The surface this nanobody covers belongs to a DUF4258 domain-containing protein from Pseudomonadota. It spans a helix, neighbouring strands and their loops, mixing hydrophobic side chains with polar ones.

Target sequence: MAERNIPEALLLELLDIGDTRYKDSERLWIAMSVADRHDNLICAAVVLEDRLVVKTIMHHFCWEE

Starting nanobody: QVQLVESGGGLVQAGGSLRLSCAASGYTSSIIIMGWFRQAPGKEREGVAAMILRNGPPLYADSVKGRFTISRDKGKNTVYLQMDSLKPEDTATYYCAALELLGYDDFYNHWGQGTQVTVSS

Here is the predicted structure of the unmutated complex.
Amino acid sequence: MAERNIPEALLLELLDIGDTRYKDSERLWIAMSVADRHDNLICAAVVLEDRLVVKTIMHHFCWEE
Amino acid sequence: QVQLVESGGGLVQAGGSLRLSCAASGYTSSIIIMGWFRQAPGKEREGVAAMILRNGPPLYADSVKGRFTISRDKGKNTVYLQMDSLKPEDTATYYCAALELLGYDDFYNHWGQGTQVTVSS
């Protein structure tokens, strides 16, 4: 299994400095470029359901234009 | 060991305002998001508002957008819900929630005991 310390710190950094776009009023996408990778964004979705939810989205995320 | 205590609920006439408070105590350094939820009798719990504590725009349910405002006081580990232009359909028990980051992809939702908001017509 991969080391988990770097992914946790990366998630905290993402929540701190990531670019945000609403998918709708209840869903927020947060993304940033990973160092040394200009073609690979990392993204998380913050979603307001029947509880607070964070869903991590994998590499190769691109903002829709 | 995170404890959430809500306050500010009550009875108000339609068109009125209330301000809910949620004080967080205990080991709060790993809390990343706080929010408000509500549940009316016979209905499922639904999200009302949330905010990312470090920095980020708020989230609101469509039914409250423009009427409710979530905010925080960094000096007092407290989040607020300002509720304006209240309607009878806003009647519910309101719960504070906090999302704790325990590890990568490991999260825990903490909940308060709830405070009653009743909006009379």

Every structure and outcome here is computed, and none is measured. Numbering is sequential along each chain, with no antibody scheme. Each design is built on and compared with the reference, the best design so far.

What happens when L101M/Y104F/D105H/Y108E alters CDR3?

Result: The design scores above the start and becomes the reference. Where the binder's Tyr104 rested on target Pro7, Phe104 lies against Leu11, Ile42, Thr56 and Met58 and hydrogen-bonds to Thr56 through its backbone. Losing the hydroxyl may suit this largely hydrophobic patch. Binder His105 adds packing to the existing Thr56 bond, Met101 keeps leucine's partners, and Glu108 makes no lasting contact. No change can be credited alone.

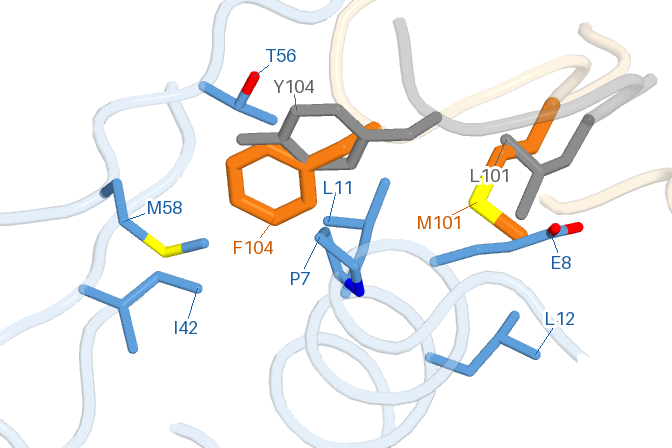
Y104F and L101M near target Pro7, Glu8, Leu11, Leu12, Ile42, Thr56 and Met58, with old side chains gray, new ones orange and target residues blue. Here and below, any dashes link polar atoms that lie close in one sampled model; the text counts only contacts that most of the models share.

How does L99Y, also in CDR3, fare?

Result: It is predicted to diminish binding sharply. The binder's Leu99 sits against target Leu52 and Val54, but tyrosine yields no reliable pose. The ring may be too large, though no contacts are available to confirm that.

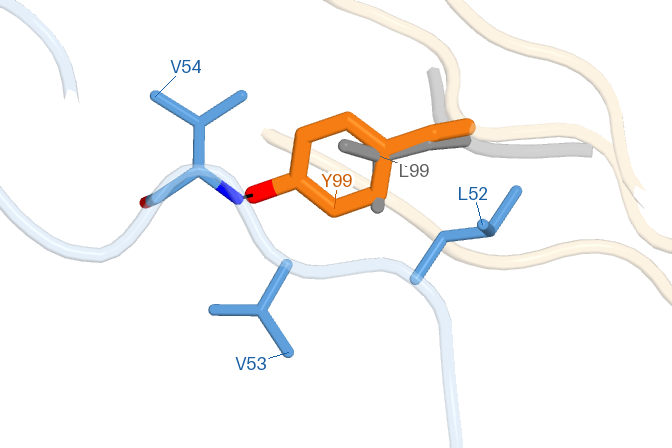
L99Y beside target Leu52, Val53 and Val54.

What about P58Y/L99A, in CDR2 and CDR3?

Result: The pair is predicted to boost binding and is carried forward. Binder Ala99 keeps target Leu52 but gives up Val54, while Tyr58 preserves proline's backbone bond to target Tyr22. Binder Ile52 now reaches target Leu28, and Arg54 reaches Leu15. Less bulk at 99 or a freer backbone at 58 may help the loops settle.

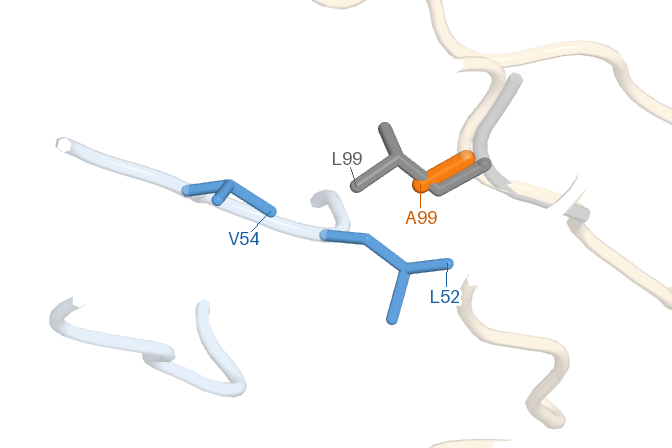
L99A beside target Leu52 and Val54.

Where does G35L/P57N, in CDR1 and CDR2, land?

Result: It scores far below the reference. Binder Asn57 adds a hydrogen bond to target Thr20, and Leu35, like glycine, only grazes target Leu52. However, binder Ile33 loses target Val46, and Phe37 loses Leu48 and Leu52. Bulk at 35 may displace these neighbours.

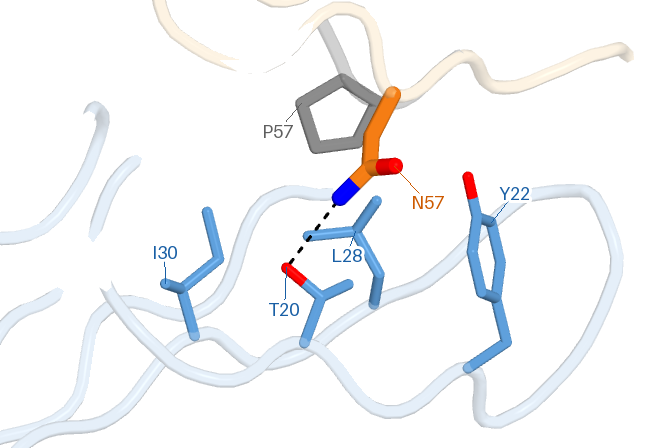
P57N near target Thr20, Tyr22, Leu28 and Ile30.

What follows from Y58P/M101I/F104Y/H105N?

Result: This design is predicted to bind much more weakly. The binder's Tyr104 leaves phenylalanine's patch and touches only target Ile6, and Ile101 loses target Leu12. Binder Pro58 and Asn105 retain their predecessors' contacts, so suspicion falls mainly on the lost CDR3 packing.

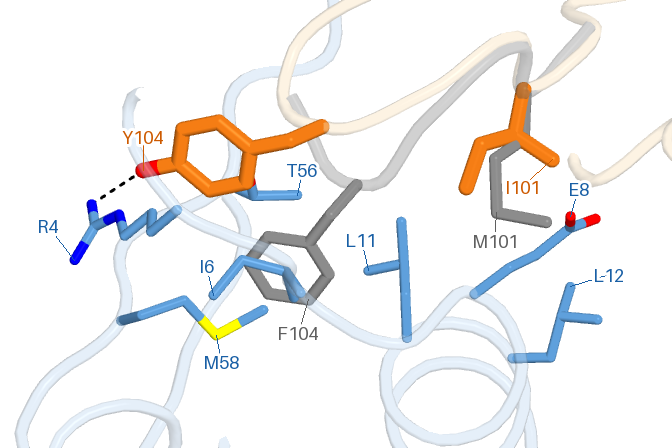
F104Y and M101I near target Arg4, Ile6, Glu8, Leu11, Leu12, Thr56 and Met58.

And I32Q/A50G/R54Q/F107V, across all three CDRs?

Result: Predicted binding falls steeply. Binder Gln54 keeps only packing on target Asp16, losing arginine's salt bridge and its hold on Leu12 and Leu15. Binder Val107 retains target Val54 but misses Leu11 and Thr56. Binder Gln32 adds target Leu12 to Leu15, bringing an amide against leucines, while position 50 stays marginal. Poorer hydrophobic cover is a plausible cause.

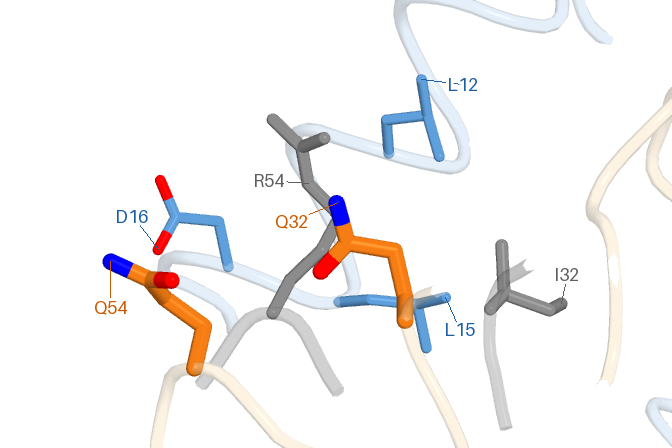
R54Q and I32Q beside target Leu12, Leu15 and Asp16.

What does R54Y do alone?

Result: It scores about level with the reference, which stays. Binder Tyr54 still lies on target Leu12, Leu15 and Asp16, without the salt bridge or the bond to Leu12's backbone. Covering this stretch of helix seems to matter more than carrying a charge.

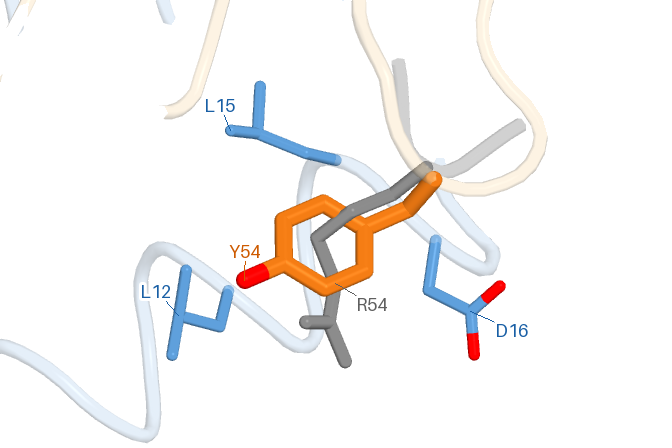
R54Y beside target Leu12, Leu15 and Asp16.

How does M101K compare?

Result: Lysine is predicted to diminish binding. At binder position 101 it forms a salt bridge with target Glu8 and keeps Leu11, but loses Leu12. An exposed ion pair competes with water and probably cannot repay methionine's hydrophobic packing.

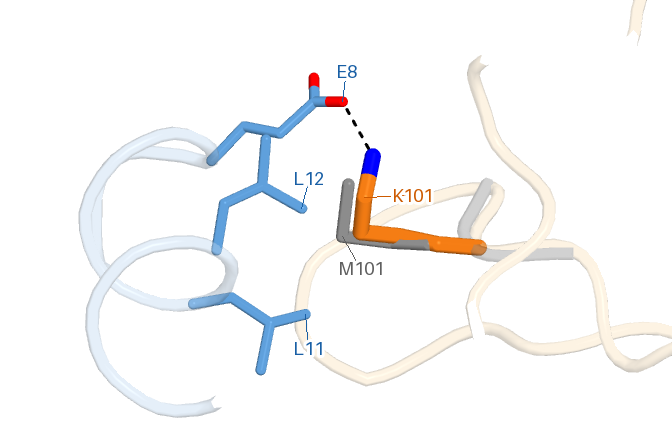
M101K beside target Glu8, Leu11 and Leu12.

What comes of P57A in CDR2?

Result: The design is predicted to bind more tightly and becomes the reference. Proline rested on target Thr20, whereas binder Ala57 only brushes Thr20, Tyr22 and Leu28. Nearby, binder Asn55 now lies against target Leu15 and hydrogen-bonds to its backbone and to Thr20, although Arg54 loses its bond to Leu12. Removing the ring may let the loop seat its neighbour better.

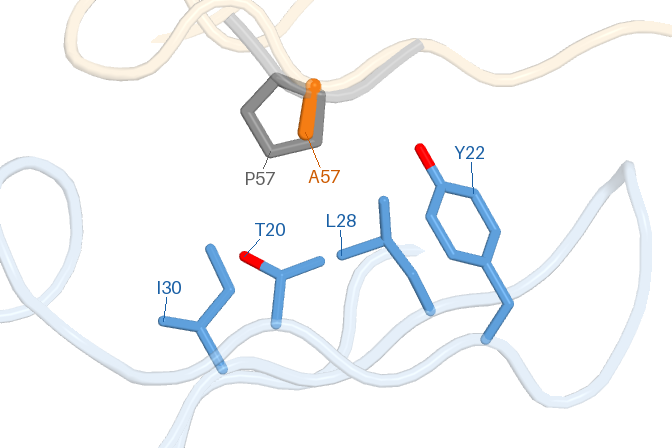
P57A near target Thr20, Tyr22, Leu28 and Ile30.

What is the effect of L59T/M101V/L102M/N109Y?

Result: The score drops far below the reference. The binder's Leu59 spans target Tyr22, Glu26, Arg27, Leu28, Val46 and Leu48. Thr59 keeps just the leucines and bonds to the backbone of target Ser25, while binder Tyr60 loses its own bonds there. Binder Val101 misses target Leu12, Met102 has no steady partner, and Tyr109 moves a backbone bond from target Leu52 to Val54. Several losses may add up.

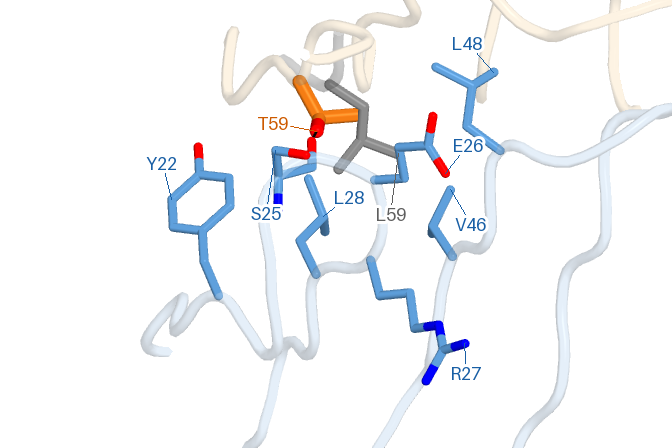
L59T among target Tyr22, Ser25, Glu26, Arg27, Leu28, Val46 and Leu48.

How about R54S/Y58K/L59I/H105Y?

Result: These changes are predicted to diminish binding greatly. Binder Ile59 gains target Ser25 but loses Arg27 and Val46, and Tyr105 forfeits histidine's hydrogen bonds to target Thr56. Binder Ser54 trades packing on the helix leucines for a bond to Leu15's backbone, while Lys58 keeps the usual backbone bond. The blame cannot be divided.

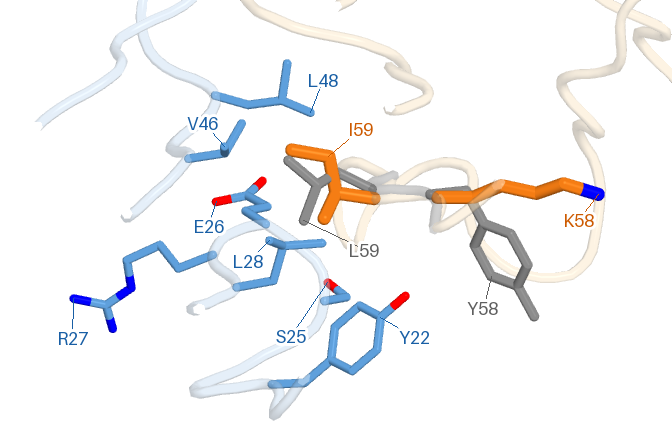
L59I and Y58K near target Tyr22, Ser25, Glu26, Arg27, Leu28, Val46 and Leu48.

What happens with I33L/F107Y, in CDR1 and CDR3?

Result: Much weaker binding is predicted. Binder Leu33 still meets target Val46 and Leu52, and Tyr107 still meets Leu11, Val54 and Thr56. Binder Asn55 loses its Thr20 bond, but the contacts do little to explain so large a fall.

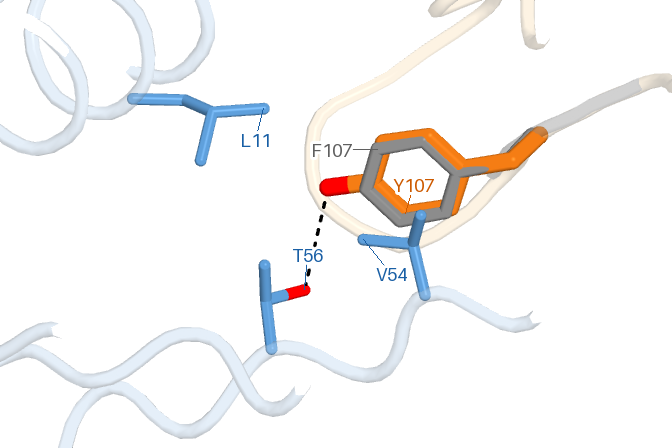
F107Y beside target Leu11, Val54 and Thr56.

Where does Y58F/L59Q place?

Result: It scores well below the reference. Binder Phe58 keeps the backbone bond to target Tyr22. Gln59 bonds to the backbone of target Glu26 but packs only against Leu28 and Leu48, and binder Tyr60 again lets go of Ser25. A polar amide probably suits this hydrophobic site poorly.

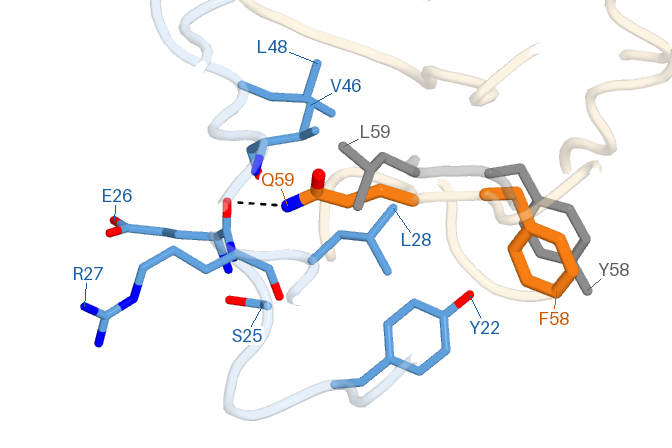
L59Q and Y58F near target Tyr22, Ser25, Glu26, Arg27, Leu28, Val46 and Leu48.

What does I32V/I33M do in CDR1?

Result: The pair is predicted to bind more weakly. Binder Val32 keeps target Leu15, and Met33 keeps Val46 and Leu52. With partners unchanged, the contacts offer no explanation; isoleucine's shape may simply fit better.

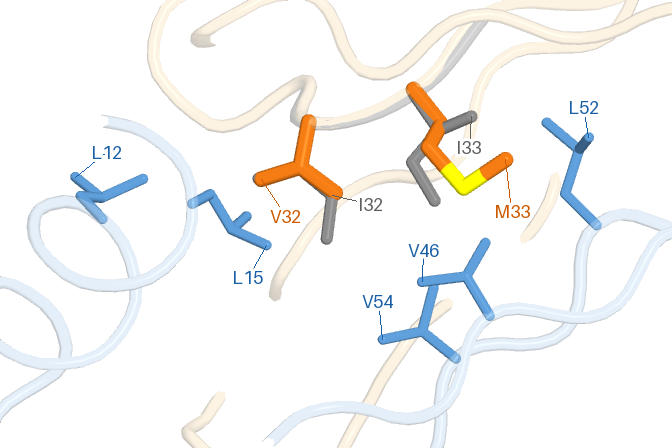
I33M and I32V near target Leu12, Leu15, Val46, Leu52 and Val54.

And L59F by itself?

Result: It is predicted to diminish binding markedly. Binder Phe59 gains target Ser25 but loses Tyr22 and Arg27, and binder Tyr60 loses a bond to Ser25. Since phenylalanine is also hydrophobic, the site appears to select for leucine's shape.

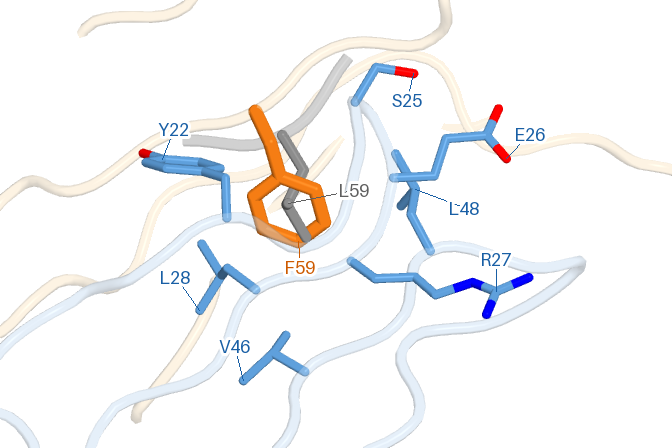
L59F among target Tyr22, Ser25, Glu26, Arg27, Leu28, Val46 and Leu48.

What if A57P/Y58P/M101L/H105D restores starting residues?

Result: The design scores far below the reference. Binder Pro57 packs more fully against target Thr20, Tyr22 and Leu28, yet Asn55 loses target Leu15 and Ile52 loses Leu28. Binder Asp105 bonds to target Thr56 without packing on it, while Pro58 and Leu101 keep the same partners. The prolines may stiffen CDR2 unfavorably.

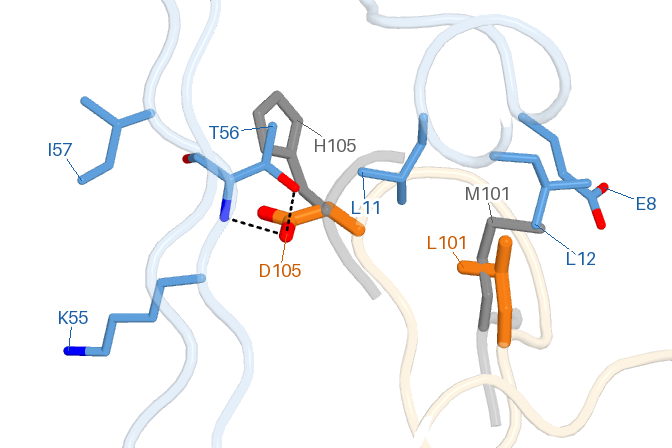
M101L and H105D near target Glu8, Leu11, Leu12, Lys55, Thr56 and Ile57.

How does R54K/A57L/F104A/F107I fare?

Result: It scores below the reference. Binder Ala104 keeps the backbone bond to target Thr56 but otherwise touches only Ile6, and Ile107 retains only Val54. Binder Lys54 loses target Leu12, while Leu57 rests on Thr20 and Asn55 loses its bond there. Removing the aromatic rings likely contributes, by uncovering target Leu11.

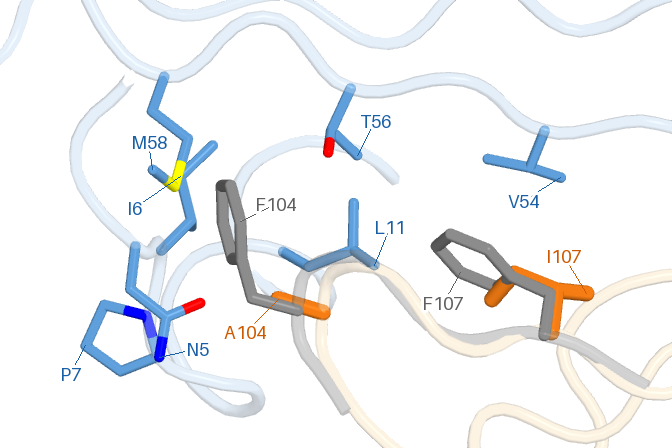
F104A and F107I near target Asn5, Ile6, Pro7, Leu11, Val54, Thr56 and Met58.

The best design overall is the reference established by P57A. It carries P57A/P58Y/L99A/L101M/Y104F/D105H/Y108E and scores far above the start, with a confidently predicted interface.

Final nanobody: QVQLVESGGGLVQAGGSLRLSCAASGYTSSIIIMGWFRQAPGKEREGVAAMILRNGAYLYADSVKGRFTISRDKGKNTVYLQMDSLKPEDTATYYCAAAEMLGFHDFENHWGQGTQVTVSS

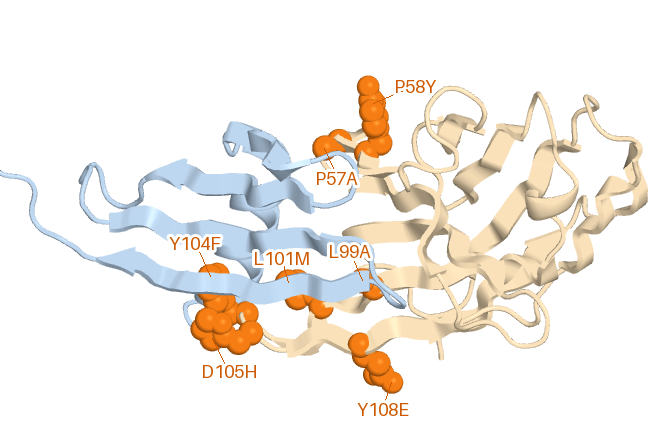
The final complex, with the target pale blue, the binder pale orange and side chains that differ from the start as orange spheres.

What, then, does this target want? The predictions favor closely fitted hydrophobic cover. On the binder, that means Leu59 over target Leu28, Val46 and Leu48, Met101 over Leu11 and Leu12, and Phe104 and Phe107 around Leu11 and Thr56. Binder Ile32, Ile33 and framework Phe37 extend this cover, and either arginine or tyrosine serves at 54. Alanine is favored at 57 and, alongside Tyr58, at 99. Hydrogen bonds run from binder Asn55 to target Thr20, Tyr60 to Ser25 and His105 to Thr56.

The predictions disfavor tyrosine at binder position 99, lysine at 101 and phenylalanine or any other tested replacement at 59. Less certainly, because the changes come in groups, they argue against bulk at 35 and added hydroxyls at 104 and 107. Trading hydrophobic packing for a new polar contact is generally predicted to diminish binding here.